Scientist: The target is phytanoyl-CoA dioxygenase from Sphingomonas.

Target sequence: MTLARQTAPRTGAWQRNGWVLMPGFLSGRELATLRGEADRLSADEALFAMRGSIPNSPARSDRLDPVIDISEPFRALAHDRRLLDLATELLGDEAQLLKDKLILKPPGASGYDAHQDGAYWQGLGIEPGDFITAILFLDDCTLDKGPIECVPGMHARLLTPPGVITDVDEGTLGAAFQAIEASAGDLFLLHSLTPHRSGPNLSTQMRRTLLLSYGLDARPDLYGRYRDWRQAYGTATS

Starting minibinder sequence: MSEENRKKLEEFLKVLKQAEKSKEKYPDKYDIKIVILPTKDGGGIVIYLFLVDKKQGDVAPLKVITLKKE

Structure prediction before any mutation:
């Protein structure tokens, strides 16, 4: 029988680049539901006081981290077999939910410097290259909205020493950053070691994304350990 | 202090020293936070090391150790 999995075009692109864009991943109905949730949550300013990044920075991107505990549609998507199966396929082993957040990038919001996500999450006890972030676009992301910019083929290792986090030195990268344009409803899958950055949102429109990360770990409840870290940090800021 | 606890603390301090060098090099970008909490069962303490990215408004968990009561 020849039903064995064939190499899909996305697997080749993933291996070469360290990311892959899947247009039209969300149906029109799914997209409408998730945009409605983002609207509802965005209207609740008190949530951002408790879950946001840095208070009193209206020109910066903001986030709800975590978000699936307060949104059933986002929670359902975080556990969707389509995403779990994609993460498992691309990581090469059974993946678990790792973390979640909703990012709002309003007009004038700043971007961020080049980095590798794997350098930031070493304390979760997974290997720096053993997770993937699924980025679901709830709005169109044109070049003027501060798109994510990625360097292809630079996802084989951390570019910083183990246990130390620093910005990636852009002068040492072997290729130019590529801006990732996307339409509302698209899925972008990003390898944890892919160097990436973004510029400011220079448009007059909001750009929202739901980020769901999936990782490899032999131990159960990777998400619970992530939530413990987030809660402990919230205690420190109180 | 037990040998197990001592080894865990030594590993934690090694990561902390590396994080301090990063903060020294990029003082406008990074801050360091350490949080100490009791374990859920009361059998010890959990020590968290965070790197705070002040420019991006994000927090990175660098190391977590659990030290059991002696």
């Amino acid at each position: 029988m020849t039903l064995a999995r064939q190499t899909a075009p996305r697997t080749g692109a993933w291996q070469r680049n360290g990311w892959v864009l899947m247009p039209g991943f969300l149906s029109g109905r799914e997209l409408a539901t998730l945009r409605g949730e983002a609207d509802r949550l965005s209207a609740d300013e008190a949530l951002f006081a408790m879950r946001g990044s840095i208070p009193n920075s209206p020109a910066r991107s903001d986030r709800l981290d975590p978000v699936i505990d307060i949104s059933e549609p986002f929670r359902a998507l975080a556990h969707d077999r389509r995403l779990l199966d994609l993460a498992t396929e691309l990581l090469g082993d059974e993946a678990q939910l790792l973390k979640d957040k909703l990012i709002l990038k309003p007009p004038g919001a700043s971007g961020y410097d080049a980095h590798q996500d794997g350098a930031y999450w070493q304390g979760l006890g997974i290997e720096p290259g053993d997770f993937i972030t699924a980025i679901l676009f709830l709005d169109d992301c044109t070049l003027d909205k501060g798109p994510i910019e990625c360097v292809p083929g630079m996802h084989a290792r951390l570019l910083t020493p183990p246990g130390v986090i620093t910005d990636v030195d852009e002068g040492t990268l072997g290729a130019a950053f590529q801006a990732i344009e996307a339409s509302a409803g698209d899925l972008f899958l990003l390898h944890s070691l892919t160097p990436h950055r973004s510029g400011p949102n220079l448009s007059t429109q909001m750009r929202r994304t739901l980020l769901l990360s999936y990782g490899l770990d032999a131990r159960p409840d990777l998400y619970g350990r992530y939530r413990d870290w987030r809660q402990a940090y919230g205690t420190a800021t109180s | 202090m037990s040998e197990e606890n001592r080894k865990k603390l030594e590993e934690f301090l090694k990561v902390l020293k590396q994080a301090e060098k990063s903060k020294e090099k990029y003082p406008d970008k990074y801050d360091i936070k350490i949080v100490i909490l009791p374990t859920k069962d009361g059998g010890g303490i959990v020590i968290y090391l965070f790197l705070v990215d002040k420019k991006q408004g994000d927090v990175a968990p660098l190391k977590v150790i659990t030290l059991k009561k002696e």

Colleague: All structures and outcomes here come from computational prediction, with no experimental check.

Scientist: The first round is Y26Q, in a binder loop. What happens?

Colleague: Predicted affinity stays about the same. The binder's Tyr26 only grazes the target's Thr166, and the glutamine is similarly marginal beside the target's Asp167. The ring seems to contribute little. The starting design remains the running best.

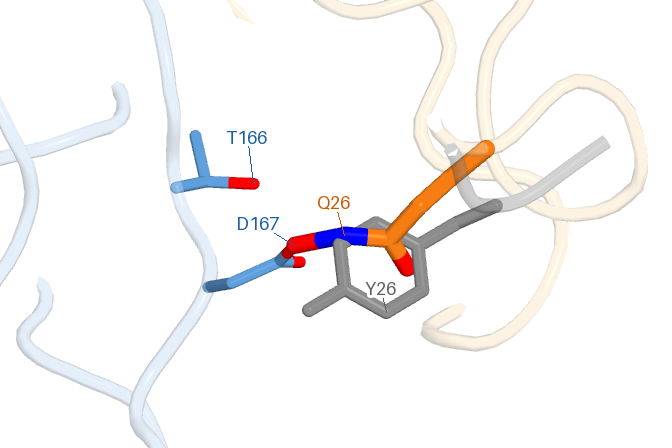
Y26Q beside target Thr166 and Asp167, with the old side chain gray, the new one orange and target residues blue. These views use one predicted model apiece and draw its polar contacts as dashes; only those that persist from model to model count as bonds in the text.

Scientist: What about Y26H, a smaller ring in the same place?

Colleague: Again, no real change in binding is predicted. Histidine brushes the target's Thr166 much as tyrosine does. Elsewhere, binder Gln56 gains a hydrogen bond to target His115, with no evident benefit. Position 26 looks peripheral, and tyrosine stays.

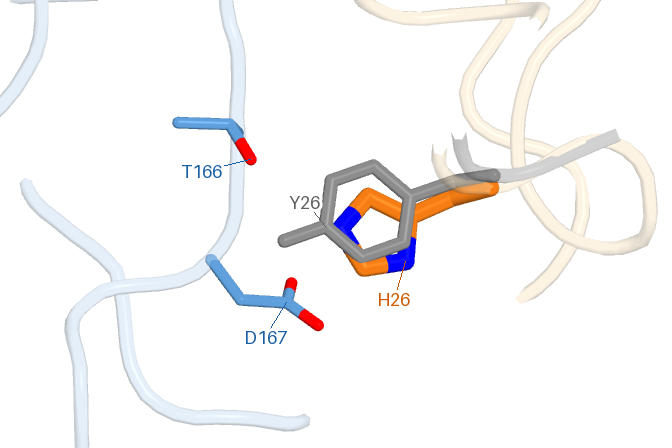
Y26H with target Thr166 and Asp167.

Scientist: How does L62P fare, in the binder's third strand?

Colleague: It is predicted to bind far more weakly. The binder's Leu62 rests against the target's Ile165, whereas the proline variant cannot be placed reliably on the target. Proline lacks a backbone NH and restricts the chain, so it may distort the strand as well as remove a hydrophobic contact. Leucine is retained.

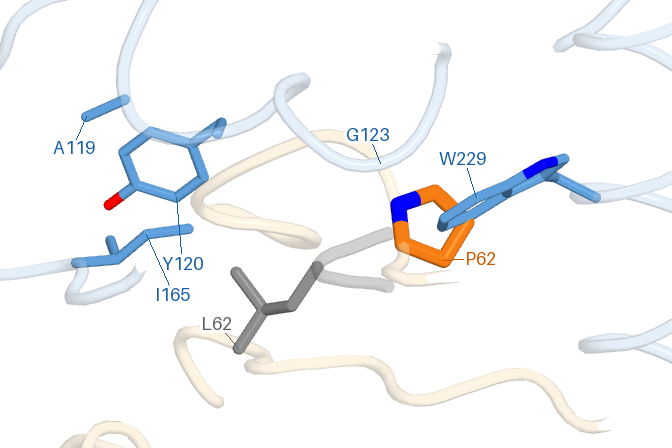
L62P laid onto the earlier design's pose, with target Ala119, Tyr120, Gly123, Ile165 and Trp229.

Scientist: And Y30L, in the first strand?

Colleague: Affinity is expected to hold roughly steady. The binder's Tyr30 lies against target Ile165 and Thr166 and hydrogen-bonds to the backbone of Asp167. Leucine keeps only a faint touch on Ile165, but binder Tyr26 settles against Thr166, which may compensate. The running best is unchanged.

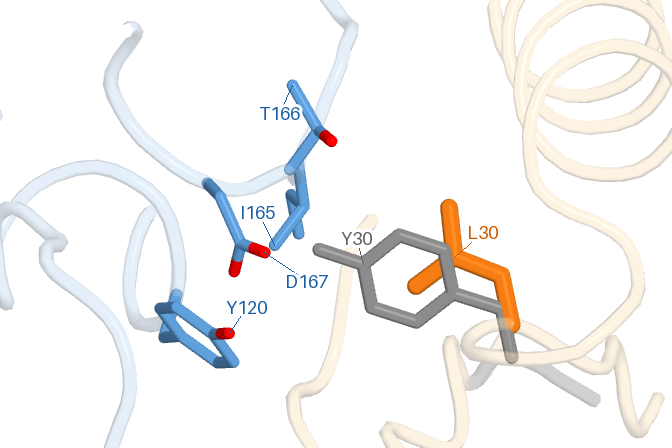
Y30L with target Tyr120, Ile165, Thr166 and Asp167.

Scientist: What does F50L do in the second strand?

Colleague: That substitution is expected to reduce affinity. The binder's Phe50 spans Trp229, Ala232 and Tyr233 on a target helix, while leucine reaches only Tyr233. In this design, the smaller side chain apparently covers too little of that hydrophobic surface, so phenylalanine stays.

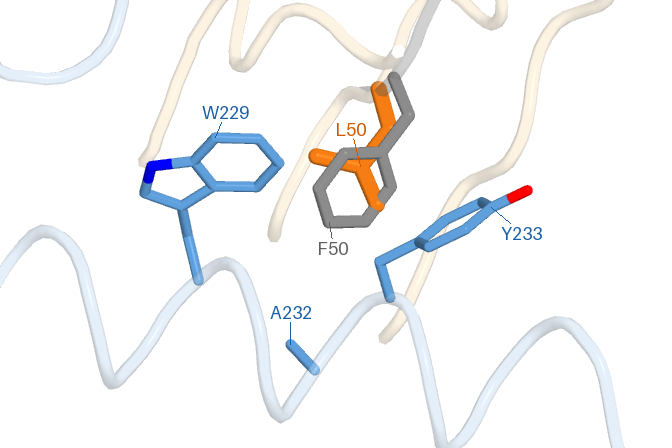
F50L with target Trp229, Ala232 and Tyr233.

Scientist: Suppose the same strand takes D53N, removing a charge.

Colleague: The prediction is essentially level. The hydrogen bond from binder Asp53 to target Tyr120 dwindles to a slight contact with asparagine. Binder Lys29 gains a salt bridge to target Asp113, while binder Tyr30 leaves target Thr166. The changes may offset one another, and the substitution is not adopted.

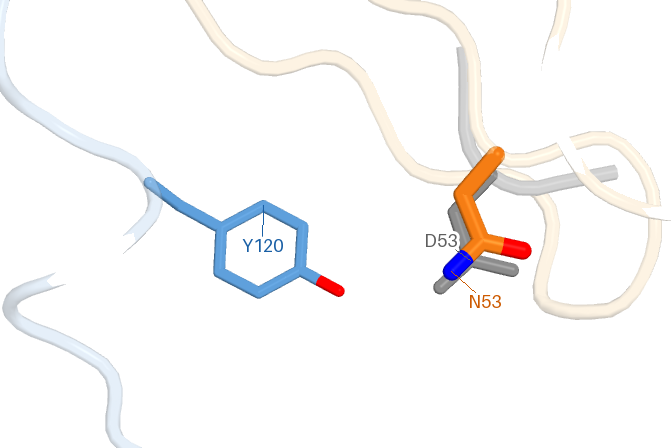
D53N with target Tyr120.

Scientist: Back at position 50, what comes of F50Q?

Colleague: Much weaker binding is predicted. Glutamine still meets the target's Trp229 and Tyr233 but loses Ala232. It reaches more of the patch than leucine does and yet fares worse, which suggests that a polar amide is a poor match for this hydrophobic surface. The binder keeps Phe50.

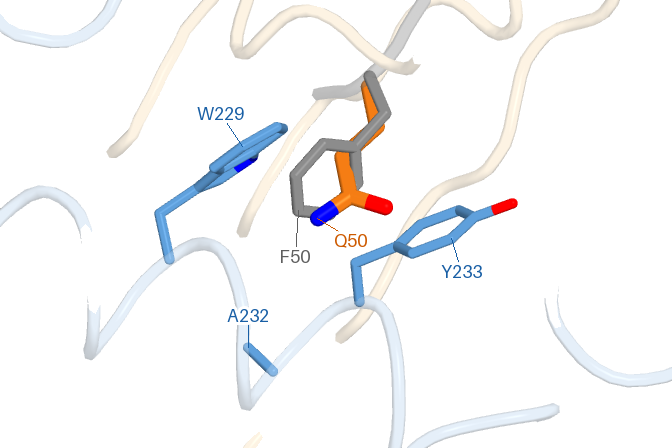
F50Q with target Trp229, Ala232 and Tyr233.

Scientist: How about Q56S, in the loop between the second and third strands?

Colleague: The variant is predicted to bind more weakly. The binder's Gln56 leans on target Tyr112. Serine gives up that contact and instead makes backbone hydrogen bonds with target Arg60 and Arg63. Those apparently cannot replace the longer side chain's reach to the aromatic ring, so glutamine remains.

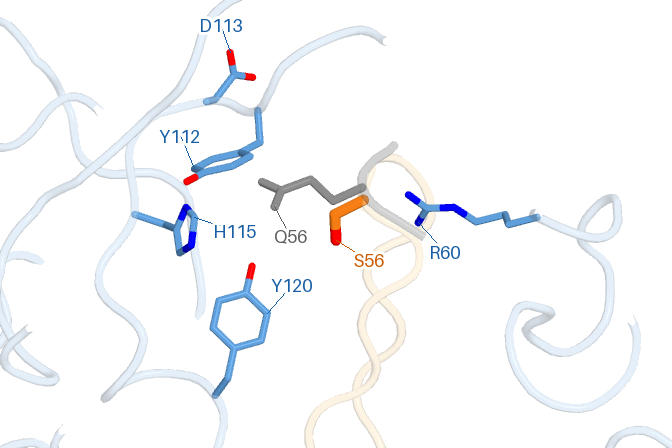
Q56S with target Arg60, Tyr112, Asp113, His115 and Tyr120.

Scientist: What is the result of P61L, in the third strand?

Colleague: It is expected to enhance affinity, and it becomes the running best. The binder's Pro61 sits against target Trp121 and Trp229, with a backbone-to-backbone hydrogen bond to Gly123. Leucine loses Trp121, nestles against Gly123 and Trp229, and extends the backbone bonding to Tyr120 and Gln122. A free NH and a less constrained backbone, together with a hydrophobic side chain, plausibly explain the gain.

Other contacts shift too. Binder Lys33 bonds to the backbone of target Tyr233, and binder Ala60 takes over from Leu62 against target Ile165.

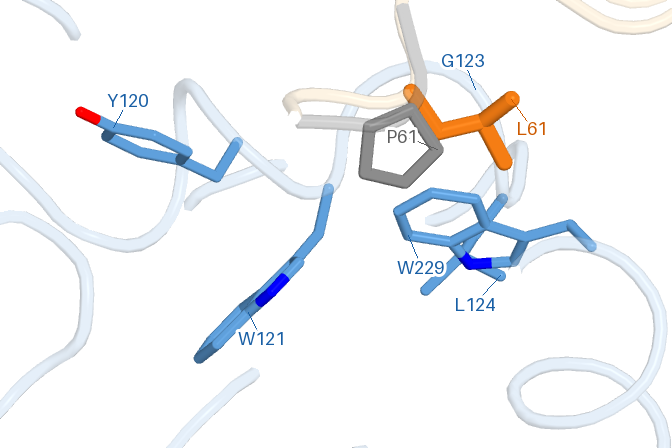
P61L with target Tyr120, Trp121, Gly123, Leu124 and Trp229.

Scientist: With P61L carried forward, what does F50L do now?

Colleague: This time predicted affinity hardly moves. In the running best, binder Phe50 contacts target Trp229 and Tyr233 but no longer Ala232, and leucine preserves that set. Binder Val35 and Val59 also pick up target Ala232 and Trp229, respectively, though some contacts elsewhere disappear. A substitution's cost evidently depends on its surroundings. Without a gain, Phe50 stays.

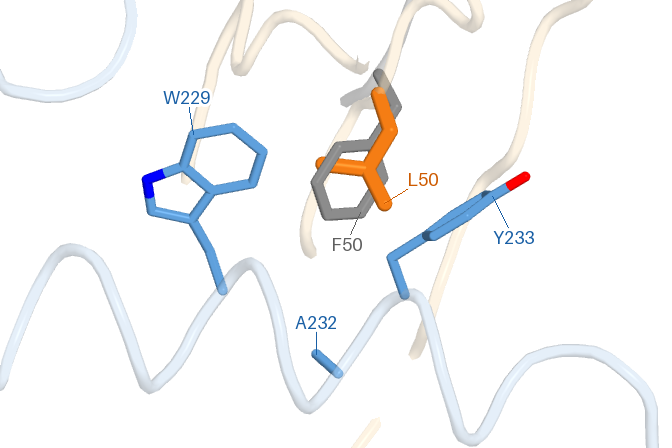
F50L with target Trp229, Ala232 and Tyr233.

Scientist: What follows from L62Q, next to the new leucine?

Colleague: A reduction in affinity is expected. The binder's Leu62 now lies against target Gly163, while glutamine leaves it and only skims target Gln122 and Gly123. Trading a close nonpolar contact for a loosely placed amide probably accounts for the loss. It is not carried forward.

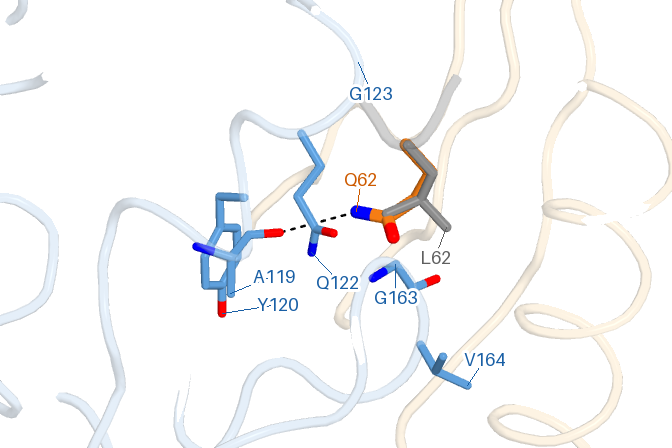
L62Q with target Ala119, Tyr120, Gln122, Gly123, Gly163 and Val164.

Scientist: Over on the binder's helix, how does S22V do?

Colleague: The design is predicted to bind more weakly with it. Binder Ser22 hydrogen-bonds to the backbone of target Gly163. Valine has no hydroxyl and rests against target Val164 instead, and binder Tyr30 also loses its bond to the backbone of target Thr166. Polar contacts seem more useful here than added hydrophobic bulk, so serine is kept.

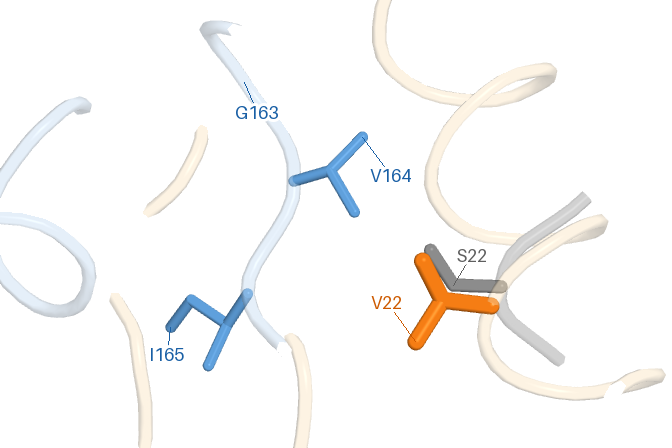
S22V with target Gly163, Val164 and Ile165.

Scientist: And L62M, which keeps the side chain hydrophobic?

Colleague: That is expected to lower affinity. Methionine contacts target Ile165 in place of Gly163, which binder Gln18 picks up. The contacts alone don't explain the drop, though leucine's branched shape may fit better than a flexible, unbranched chain. Leu62 stays in the binder.

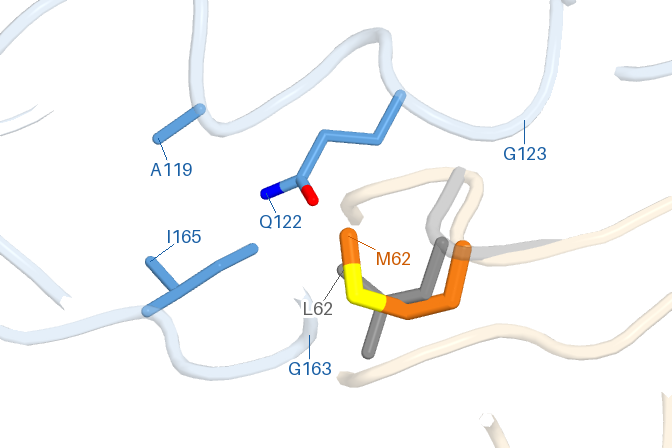
L62M with target Ala119, Gln122, Gly123, Gly163 and Ile165.

Scientist: What if that position carries a charge, with L62E?

Colleague: Predicted binding is far weaker. Where binder Leu62 meets target Gly163, there is no trustworthy glutamate arrangement to compare, because the complex is too uncertain. Shielding a carboxylate from water without a partner would be costly, but that explanation is only an inference. The running best stands.

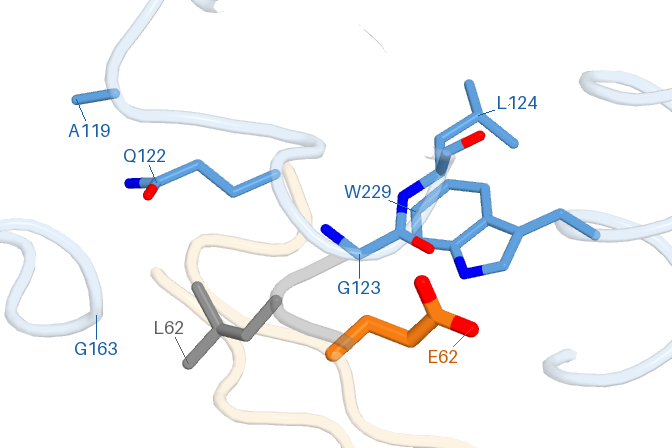
L62E with target Ala119, Gln122, Gly123, Leu124, Gly163 and Trp229.

Scientist: How does L62H compare?

Colleague: It is expected to reduce affinity sharply. Histidine trades target Gly163 for Gly123, Leu124 and Trp229. Despite some new contacts elsewhere, binder Leu61 loses its backbone bond to target Tyr120, binder Ala60 leaves target Ile165, and binder Tyr30 loses its bond to target Thr166. The polar ring seems to pull the strand out of position, and leucine is retained.

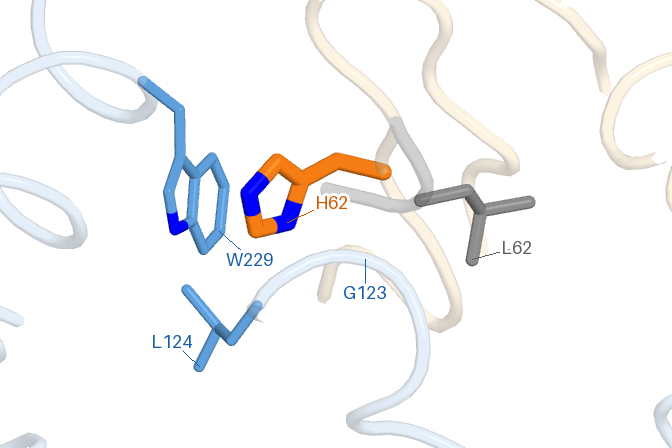
L62H with target Gly123, Leu124 and Trp229, showing the old binder laid onto the new pose.

Scientist: What about G57Q, at the start of the third strand?

Colleague: This variant is predicted to bind more tightly and takes over as the running best, keeping P61L. The backbone hydrogen bond between binder Gly57 and target Ser53 disappears, and glutamine makes only glancing contact with target Ser53, Ile54, Arg60 and Arg63. Those contacts hardly explain the gain. Binder Val59 does newly meet target Trp229, and replacing a flexible glycine may steady the strand.

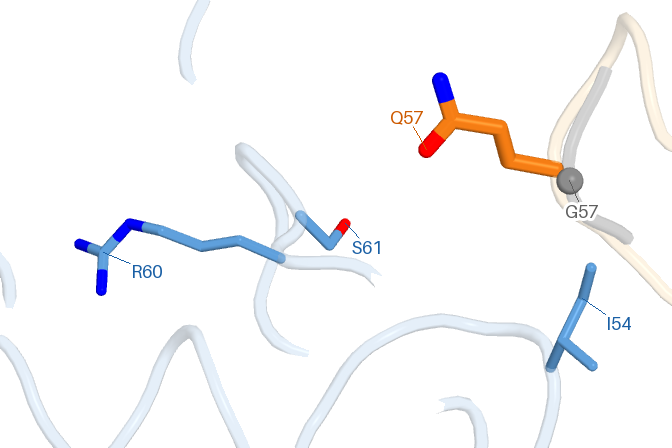
G57Q with target Ile54, Arg60 and Ser61.

Scientist: On that design, what does L61N do?

Colleague: Weaker binding is predicted, so the binder keeps Leu61. Asparagine preserves the backbone hydrogen bonds with target Tyr120, Gln122 and Gly123, and it still contacts Gly123 and Trp229. With the same partners, the likely difference is chemistry: an amide suits the tryptophan's surface less well than leucine does. Backbone bonding appears to be only part of what this position supplies.

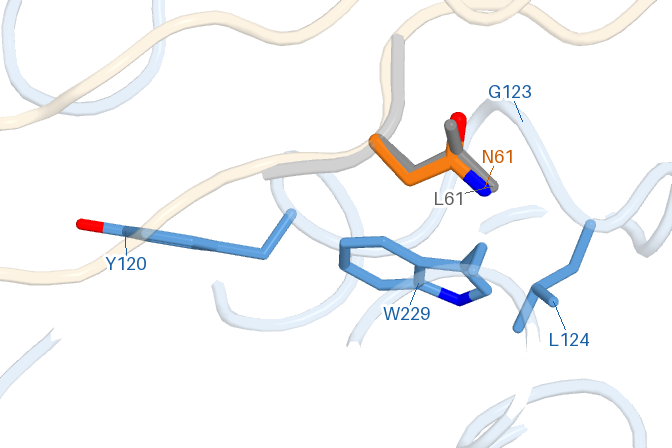
L61N with target Tyr120, Gly123, Leu124 and Trp229.

Scientist: Which design comes out best overall?

Colleague: The one carrying P61L and G57Q. It is predicted to bind far more tightly than the starting design, and its interface is modelled with confidence.

Final sequence: MSEENRKKLEEFLKVLKQAEKSKEKYPDKYDIKIVILPTKDGGGIVIYLFLVDKKQQDVALLKVITLKKE

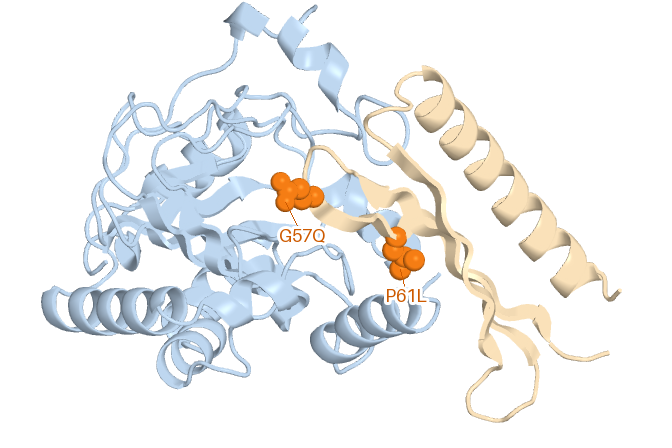
The whole final complex, with the target pale blue, the binder pale orange and the side chains that differ from the start as orange spheres.

Scientist: So what does this target want from a binder?

Colleague: The predictions favor hydrophobic cover for the target's Trp229, Ala232 and Tyr233, supplied by binder Leu37, Tyr48, Phe50, Val52, Val59 and Leu61. Position 50 does well with phenylalanine, and accepts leucine once P61L is present. Position 61 favors a nonpolar side chain on a backbone free to bond with target Tyr120, Gln122 and Gly123. At position 62, leucine beats every alternative tried, although it makes no clear target contact in the final model.

On the polar side, the predictions favor binder Gln56, which reaches target Tyr112, Asp113 and His115, along with glutamine over glycine at 57 and serine over valine at 22. Binder Asp58 forms salt bridges with target Arg63, Lys99, Lys101 and Arg230, despite the like charge of target Asp65 nearby. Binder Lys25, Lys29 and Lys40 pair with target Asp167, Asp113 and Asp228, respectively. No round tests these charged positions, so their value is inferred from the structure. Binder positions 26, 30 and 53 tolerate the substitutions tried.

The predictions argue against proline at binder positions 61 and 62, polar side chains at 50, 61 or 62, a negative charge at 62, and shortening Gln56 to serine.